The starting design was a 71-residue minibinder that laid two helices against the C-terminal knotted domain of ketol-acid reductoisomerase (KARI) from Ignisphaera aggregans. All structures and binding outcomes described here were computed, and none was confirmed by experiment.

Target sequence: TFKEETETDLFGEQVILVGGIMELIKASFETLVEEGYQPEVAYFETVNELKLIVDLIYEKGLTGMLRAVSDTAKYGGITVGKFIIDKSVRDKMKIVLERIRSGEFAREWIKEYERGMPTVFKELSELEGSTIETVGRKLREMMFRG

Starting binder: RETPLERLLREYHRRKRPFIRRLFRLARRLRDSDDDDDDSDDLEREYEFYLRRFVRFVRRMNRRWDRIRRQ

Here is the predicted structure of the unmutated complex.
């Protein structure tokens, strides 16, 4: 139904396609930098290679991507991934879906829009000045313009 | 049997390791150097030199990756 299409569309963009993937990238990069690793290396290890992995998933599925990576990456990915994305994450996803179904998200969004989107603009401003974006702009310029 | 993309991924991971090791070593030396030390300016230039080489390597690998995908 149209309701089901709207619910799945909002859910997907919130938990993975926009929200989830962005926060996972940020957390991974920030952890490495906080632990003393060079930011440029952290950027390539967490951000740049993701495109290659997504291409493999798109073309070959999760199984095909898993077969394509090294044995160390297979084992580490499987075990650590389940540790990071555990039951508590799935419980949160159910809460997100219920907020969508009940209209709570829609009411929250209307309020945000009517206020001139202060949450969105604050996050964009903070992200723009963050280490991951400062480093990313430098590296993208070197890659595509240098 | 290993596909061309799988082979390229393995090549990429193997070849990036010496770049990463070099960049980590130079970054550590920069953190340990005195800002007034003439050697710190040389270290900064050496770091930027190897960073640019690494970036060009990544760009070349990404172009090869995209070319194979179009086939």
């Amino acid at each position: 139904t149209f309701k089901e299409e709207t619910e799945t569309d909002l859910f997907g963009e919130q938990v993975i396609l926009v929200g989830g993937i962005m926060e996972l990238i940020k957390a991974s990069f920030e952890t490495l930098v906080e632990e003393g690793y060079q930011p440029e290396v952290a950027y390539f290890e967490t951000v740049n290679e993701l495109k290659l992995i997504v291409d493999l998933i798109y073309e070959k599925g999760l199984t095909g991507m898993l077969r394509a990576v090294s044995d160390t990456a297979k084992y580490g990915g499987i075990t650590v991934g389940k540790f990071i994305i555990d039951k508590s994450v799935r419980d949160k996803m159910k809460i997100v879906l219920e907020r969508i179904r009940s209209g709570e998200f829609a009411r929250e969004w209307i309020k945000e829009y009517e206020r001139g989107m202060p949450t969105v603009f604050k996050e964009l401003s903070e992200l723009e000045g963050s280490t991951i974006e400062t480093v990313g702009r430098k590296l993208r310029e070197m890659m595509f313009r240098g | 049997r290993e596909t061309p993309l799988e082979r390229l991924l393995r090549e990429y991971h193997r070849r990036k390791r010496p770049f990463i090791r070099r960049l980590f070593r130079l970054a550590r030396r920069l953190r340990d150097s005195d800002d007034d030390d003439d050697d710190s300016d040389d270290l900064e230039r050496e770091y930027e030199f190897y960073l640019r080489r690494f970036v060009r390597f990544v760009r070349r690998m990404n172009r090869r990756w995209d070319r194979i995908r179009r086939q």

The binder's first helix ran from target Ala68 and Val69, past the acidic pair Glu45 and Glu49, to Val41 and the loop holding Tyr37 and Gln38. Its second helix covered a hydrophobic patch formed by target Phe44, Met142 and Met143, then continued over Leu52, Asp55 and Leu56. Each candidate was compared with the parent sequence, meaning the best design up to that point.

The first candidate carried E6I, near the start of the first helix, where binder Glu6 rested against target Ala68. The mutation was predicted to be harmless but brought no gain, so it was not kept. Isoleucine touched the same alanine, suggesting that this small contact did not depend on charge.

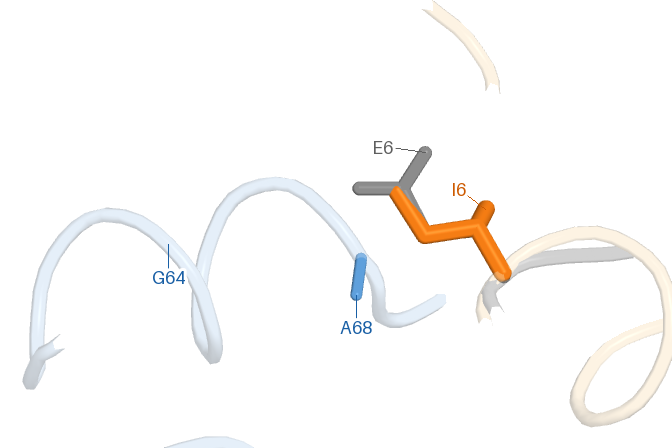
E6I beside target Gly64 and Ala68, with the old side chain in gray, the new one in orange and target residues in blue. Dashes in these pictures mark polar contacts in a single prediction; only those that persist from model to model count as bonds in the text.

One turn along, L9W enlarged binder Leu9, which lay against target Ala68 and Val69. This candidate was neither a better nor a poorer predicted binder, and leucine stayed. Tryptophan kept target Val69, gave up Ala68 and reached Leu52, Ile53 and Leu56. The contacts did not explain why the wider hydrophobic coverage earned nothing.

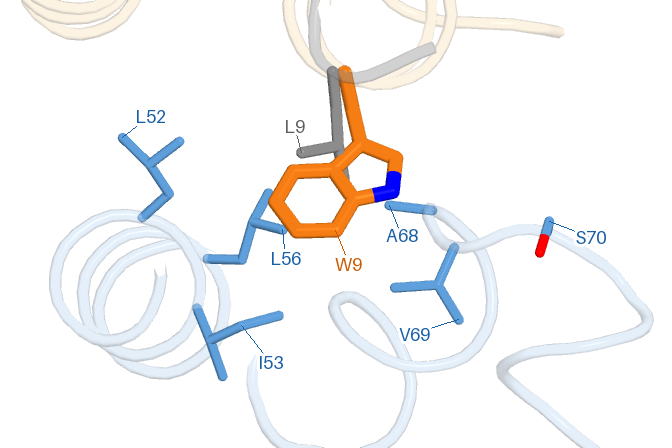
L9W among target Leu52, Ile53, Leu56, Ala68, Val69 and Ser70.

E6D returned to the binder glutamate beside target Ala68 and shortened it by one carbon. Predicted binding was about the same, leaving the parent sequence in place. Aspartate traded the alanine contact for a salt bridge with target Lys60. Charge pairs at an interface's edge compete with water, which may have limited the benefit.

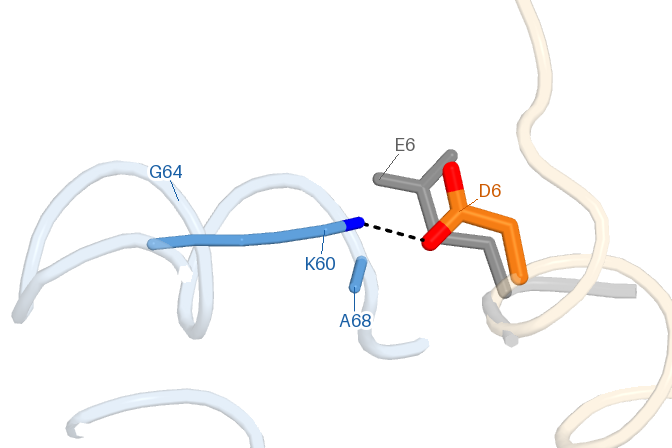
E6D with target Lys60, Gly64 and Ala68.

The next candidate combined K16H and W65S. Binder Lys16, in the first helix, formed salt bridges with target Glu45 and Glu49. Binder Trp65, in the second, lay across target Leu52, Asp55 and Leu56 and hydrogen-bonded to that aspartate. Together the mutations were predicted to destabilize the complex, and they were discarded. The binder could no longer be placed reliably, so its new contacts were unknown. Histidine is mostly uncharged at neutral pH and serine cannot cover the surface that tryptophan does, so either change, or both, could have been responsible.

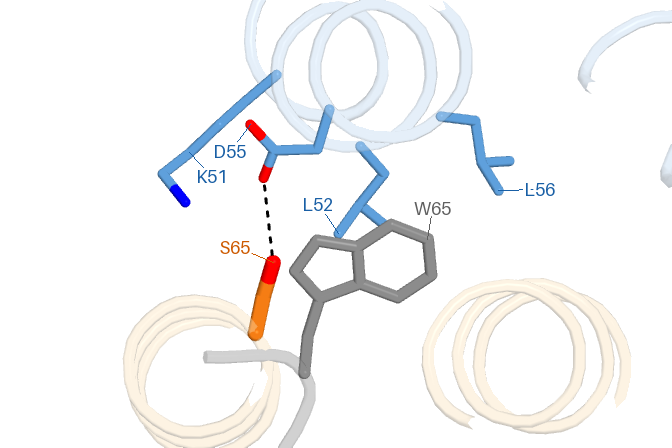
W65S with target Lys51, Leu52, Asp55 and Leu56.

A27G removed the methyl group of binder Ala27, which touched target Gln38 from late in the first helix. The result was a slightly better predicted binder and became the parent sequence. Glycine itself only grazed the glutamine, but binder Arg31 gained hydrogen bonds to target Gln38 and the backbone of Gly36. Losing the methyl may have let this end of the helix settle against the loop.

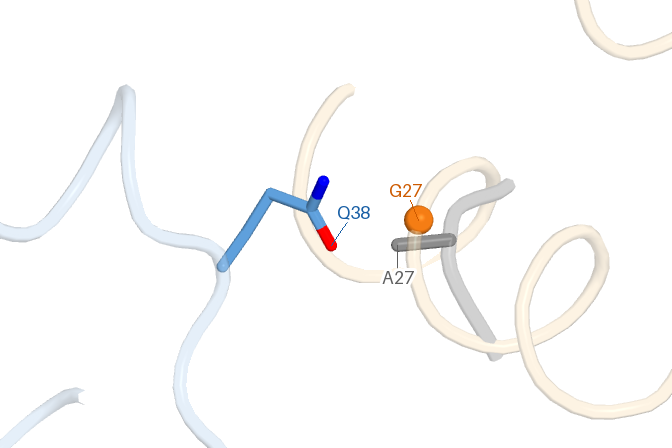
A27G next to target Gln38.

L8V shortened binder Leu8, a first-helix residue with no consistent target contact. The change was predicted to be neutral and was left behind. Valine did not engage the target either, which probably explained the indifference.

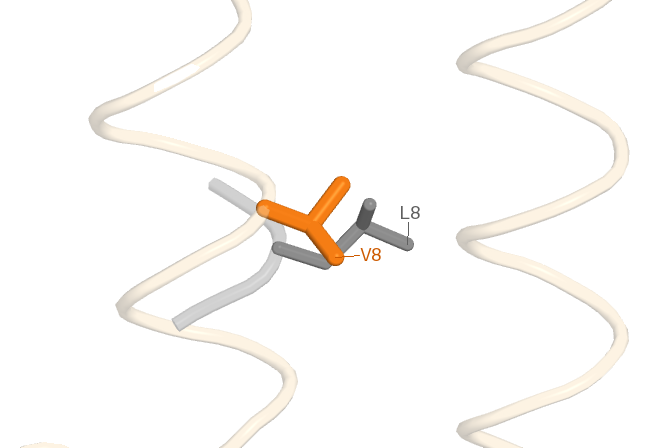
L8V, with no target residue near enough to be drawn.

With K16R, arginine replaced the binder lysine that paired with target Glu45 and Glu49. The modelled complex was neither stabilized nor destabilized, so lysine remained. Arginine formed the same salt bridges, suggesting that either long, positive side chain suited this acidic spot.

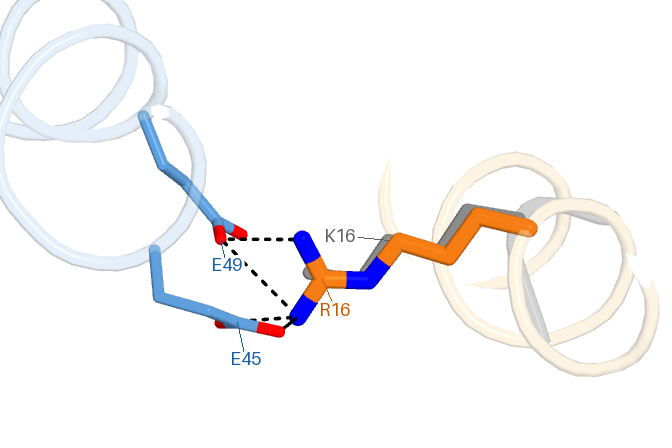
K16R facing target Glu45 and Glu49.

F24N and F54Y came together, one on each helix. In the parent sequence, binder Phe24 leaned on target Tyr37, Gln38 and Val41, while binder Phe54 met target Phe44. This candidate was a far better predicted binder, and both mutations were carried forward. Binder Asn24 hydrogen-bonded to the backbone of target Gln38, and Tyr54 touched target Val41 as well as Phe44. Binder His13 and Ile20 also gained packing against target Glu49 and Glu45, respectively. A small amide may have matched the loop's backbone better than a bulky ring, while tyrosine preserved aromatic packing with a little more reach. Neither mutation was made alone, so the credit could not be divided.

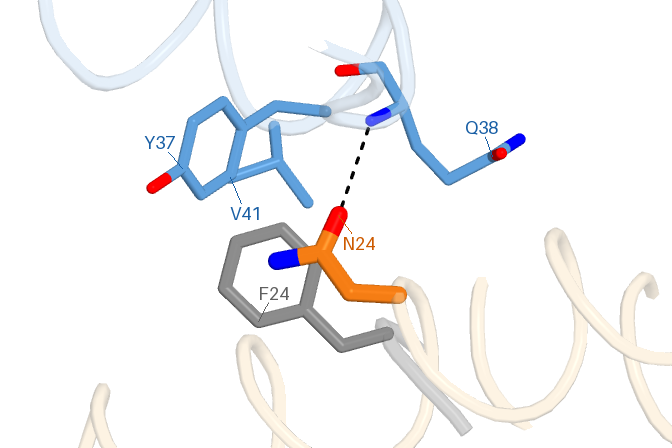
F24N beside target Tyr37, Gln38 and Val41.

H13E put an acid in the first helix where binder His13 touched and hydrogen-bonded to target Glu49. It was predicted to be harmless, though no help, and was not adopted. The new glutamate sat close to target Glu49, where repulsion would be expected, and binder Tyr54 lost touch with target Val41. These contacts did not account for the tolerance.

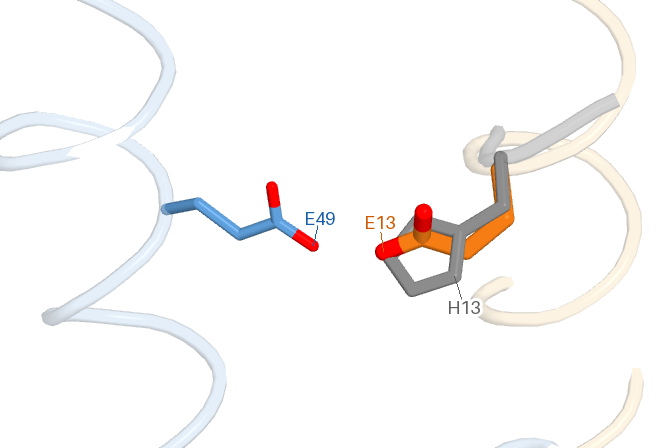
H13E near target Glu49.

Y54V took the ring away from binder Tyr54, which lay against target Val41 and Phe44. The mutation was predicted to be harmful, and tyrosine was retained. Valine still met target Phe44 but not Val41. The neighboring binder Val55 also came away from target Phe44, and binder Asn62 lost its hydrogen bond to target Asn48. A short, branched side chain probably filled this space less well.

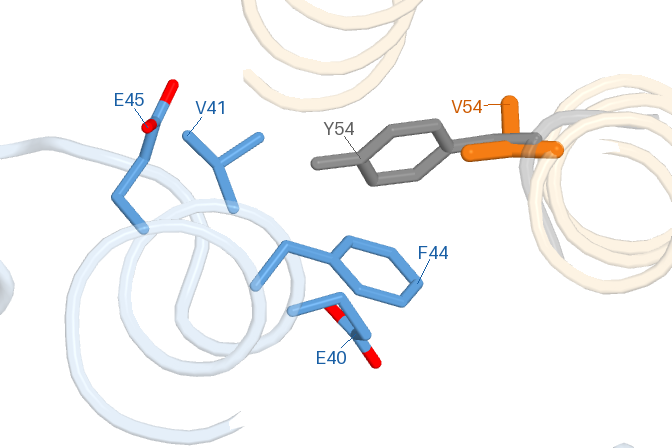
Y54V with target Glu40, Val41, Phe44 and Glu45.

Y54I placed a somewhat larger aliphatic residue at the same site, over target Val41 and Phe44. It too gave a poorer predicted binder than the parent sequence and was dropped. Isoleucine reached only target Phe44 and, as with valine, binder Ile20 lost contact with target Glu45. The two results suggested a preference for a large aromatic side chain, though the branching that valine and isoleucine share near the backbone may also have fitted this helix poorly. They did not show whether tyrosine's hydroxyl mattered.

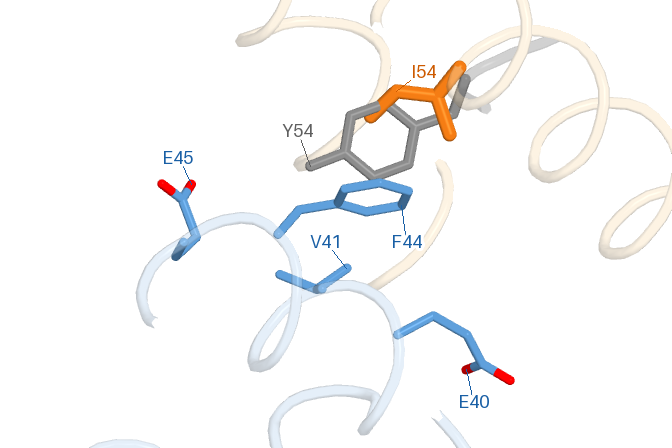
Y54I with target Glu40, Val41, Phe44 and Glu45.

Farther along the second helix, N62F replaced binder Asn62, the hydrogen-bond partner of target Asn48. This mutation was predicted to stabilize the complex, and it joined the parent sequence. Phenylalanine gave up the hydrogen bond and nestled against target Asn48, Lys51 and Leu52. Covering the leucine and the nonpolar parts of its polar neighbors was probably worth more than a bond that water could also supply.

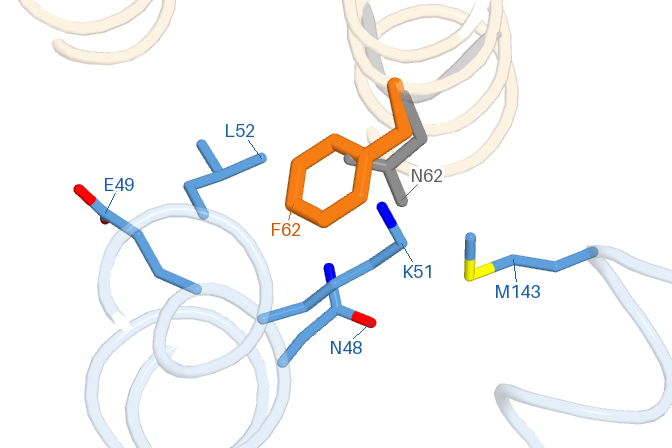
N62F among target Asn48, Glu49, Lys51, Leu52 and Met143.

Another candidate paired H13K with I20T in the first helix. Binder His13 hydrogen-bonded to target Glu49, and binder Ile20 rested on target Val41 and Glu45. The pair made no appreciable difference to predicted binding, and neither mutation was kept. Lysine formed a salt bridge with target Glu49, while threonine held on to Val41 but lost Glu45. A gain may have offset a loss, or both changes may have mattered little.

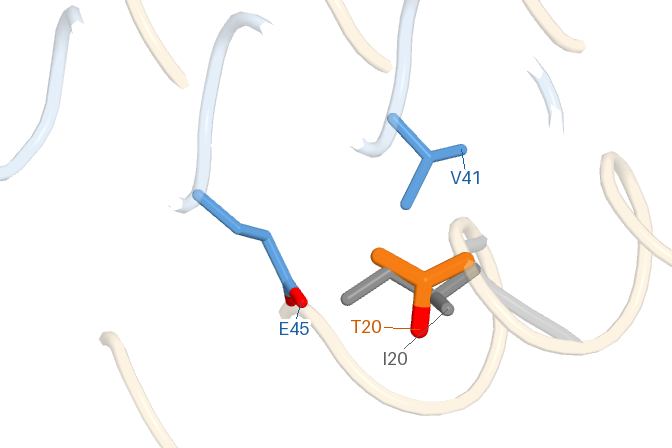
I20T beside target Val41 and Glu45.

D42R reversed the charge of binder Asp42, which sat early in the second helix without any lasting target contact. It was predicted to be neither helpful nor harmful, and the parent sequence stood. Arginine found no steady partner either, so the position probably lay too far from the target for its charge to count.

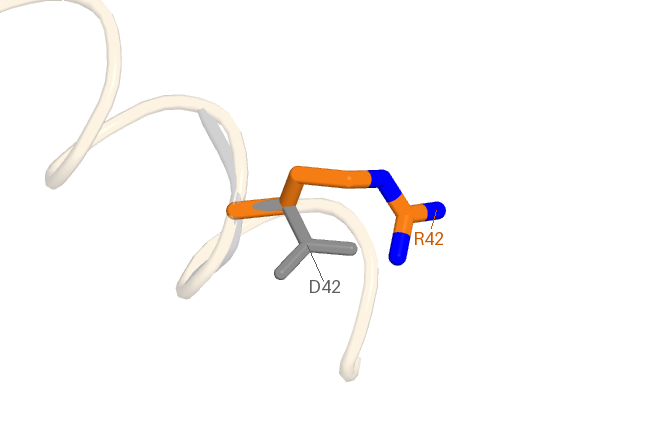
D42R, with no target residue close enough to appear.

The best design overall carried F24N, A27G, F54Y and N62F. It was a far better predicted binder than the starting design, and its interface was modelled with confidence.

Final binder: RETPLERLLREYHRRKRPFIRRLNRLGRRLRDSDDDDDDSDDLEREYEFYLRRYVRFVRRMFRRWDRIRRQ

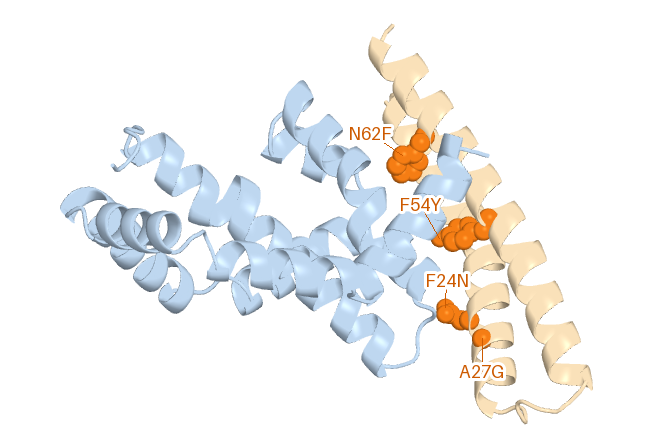
The whole final complex, with the target in pale blue, the binder in pale orange and the side chains that differ from the start as orange spheres.

The predictions favored aromatic side chains along the binder's second helix: Tyr54 on target Phe44, and Phe62 against target Asn48, Lys51 and Leu52. Binder Trp65 extended that row over target Leu52 and Leu56, although it was never changed alone. Binder Leu51, Val55 and Val58 covered the patch around target Phe44, Met142 and Met143, but their need to be hydrophobic was inferred from contacts only.

On the first helix, the favored design offered a positive residue at position 16, either lysine or arginine, to target Glu45 and Glu49. It met the target loop with polar Asn24, whose benefit was seen only alongside Tyr54, and with tiny Gly27, while Arg31 supplied hydrogen bonds nearby. Binder positions 6, 8, 9, 13, 20 and 42 tolerated the substitutions tried without predicted gain. The changes to avoid, according to the predictions, were valine or isoleucine at binder position 54 and the combined loss of the charge at 16 and the ring at 65.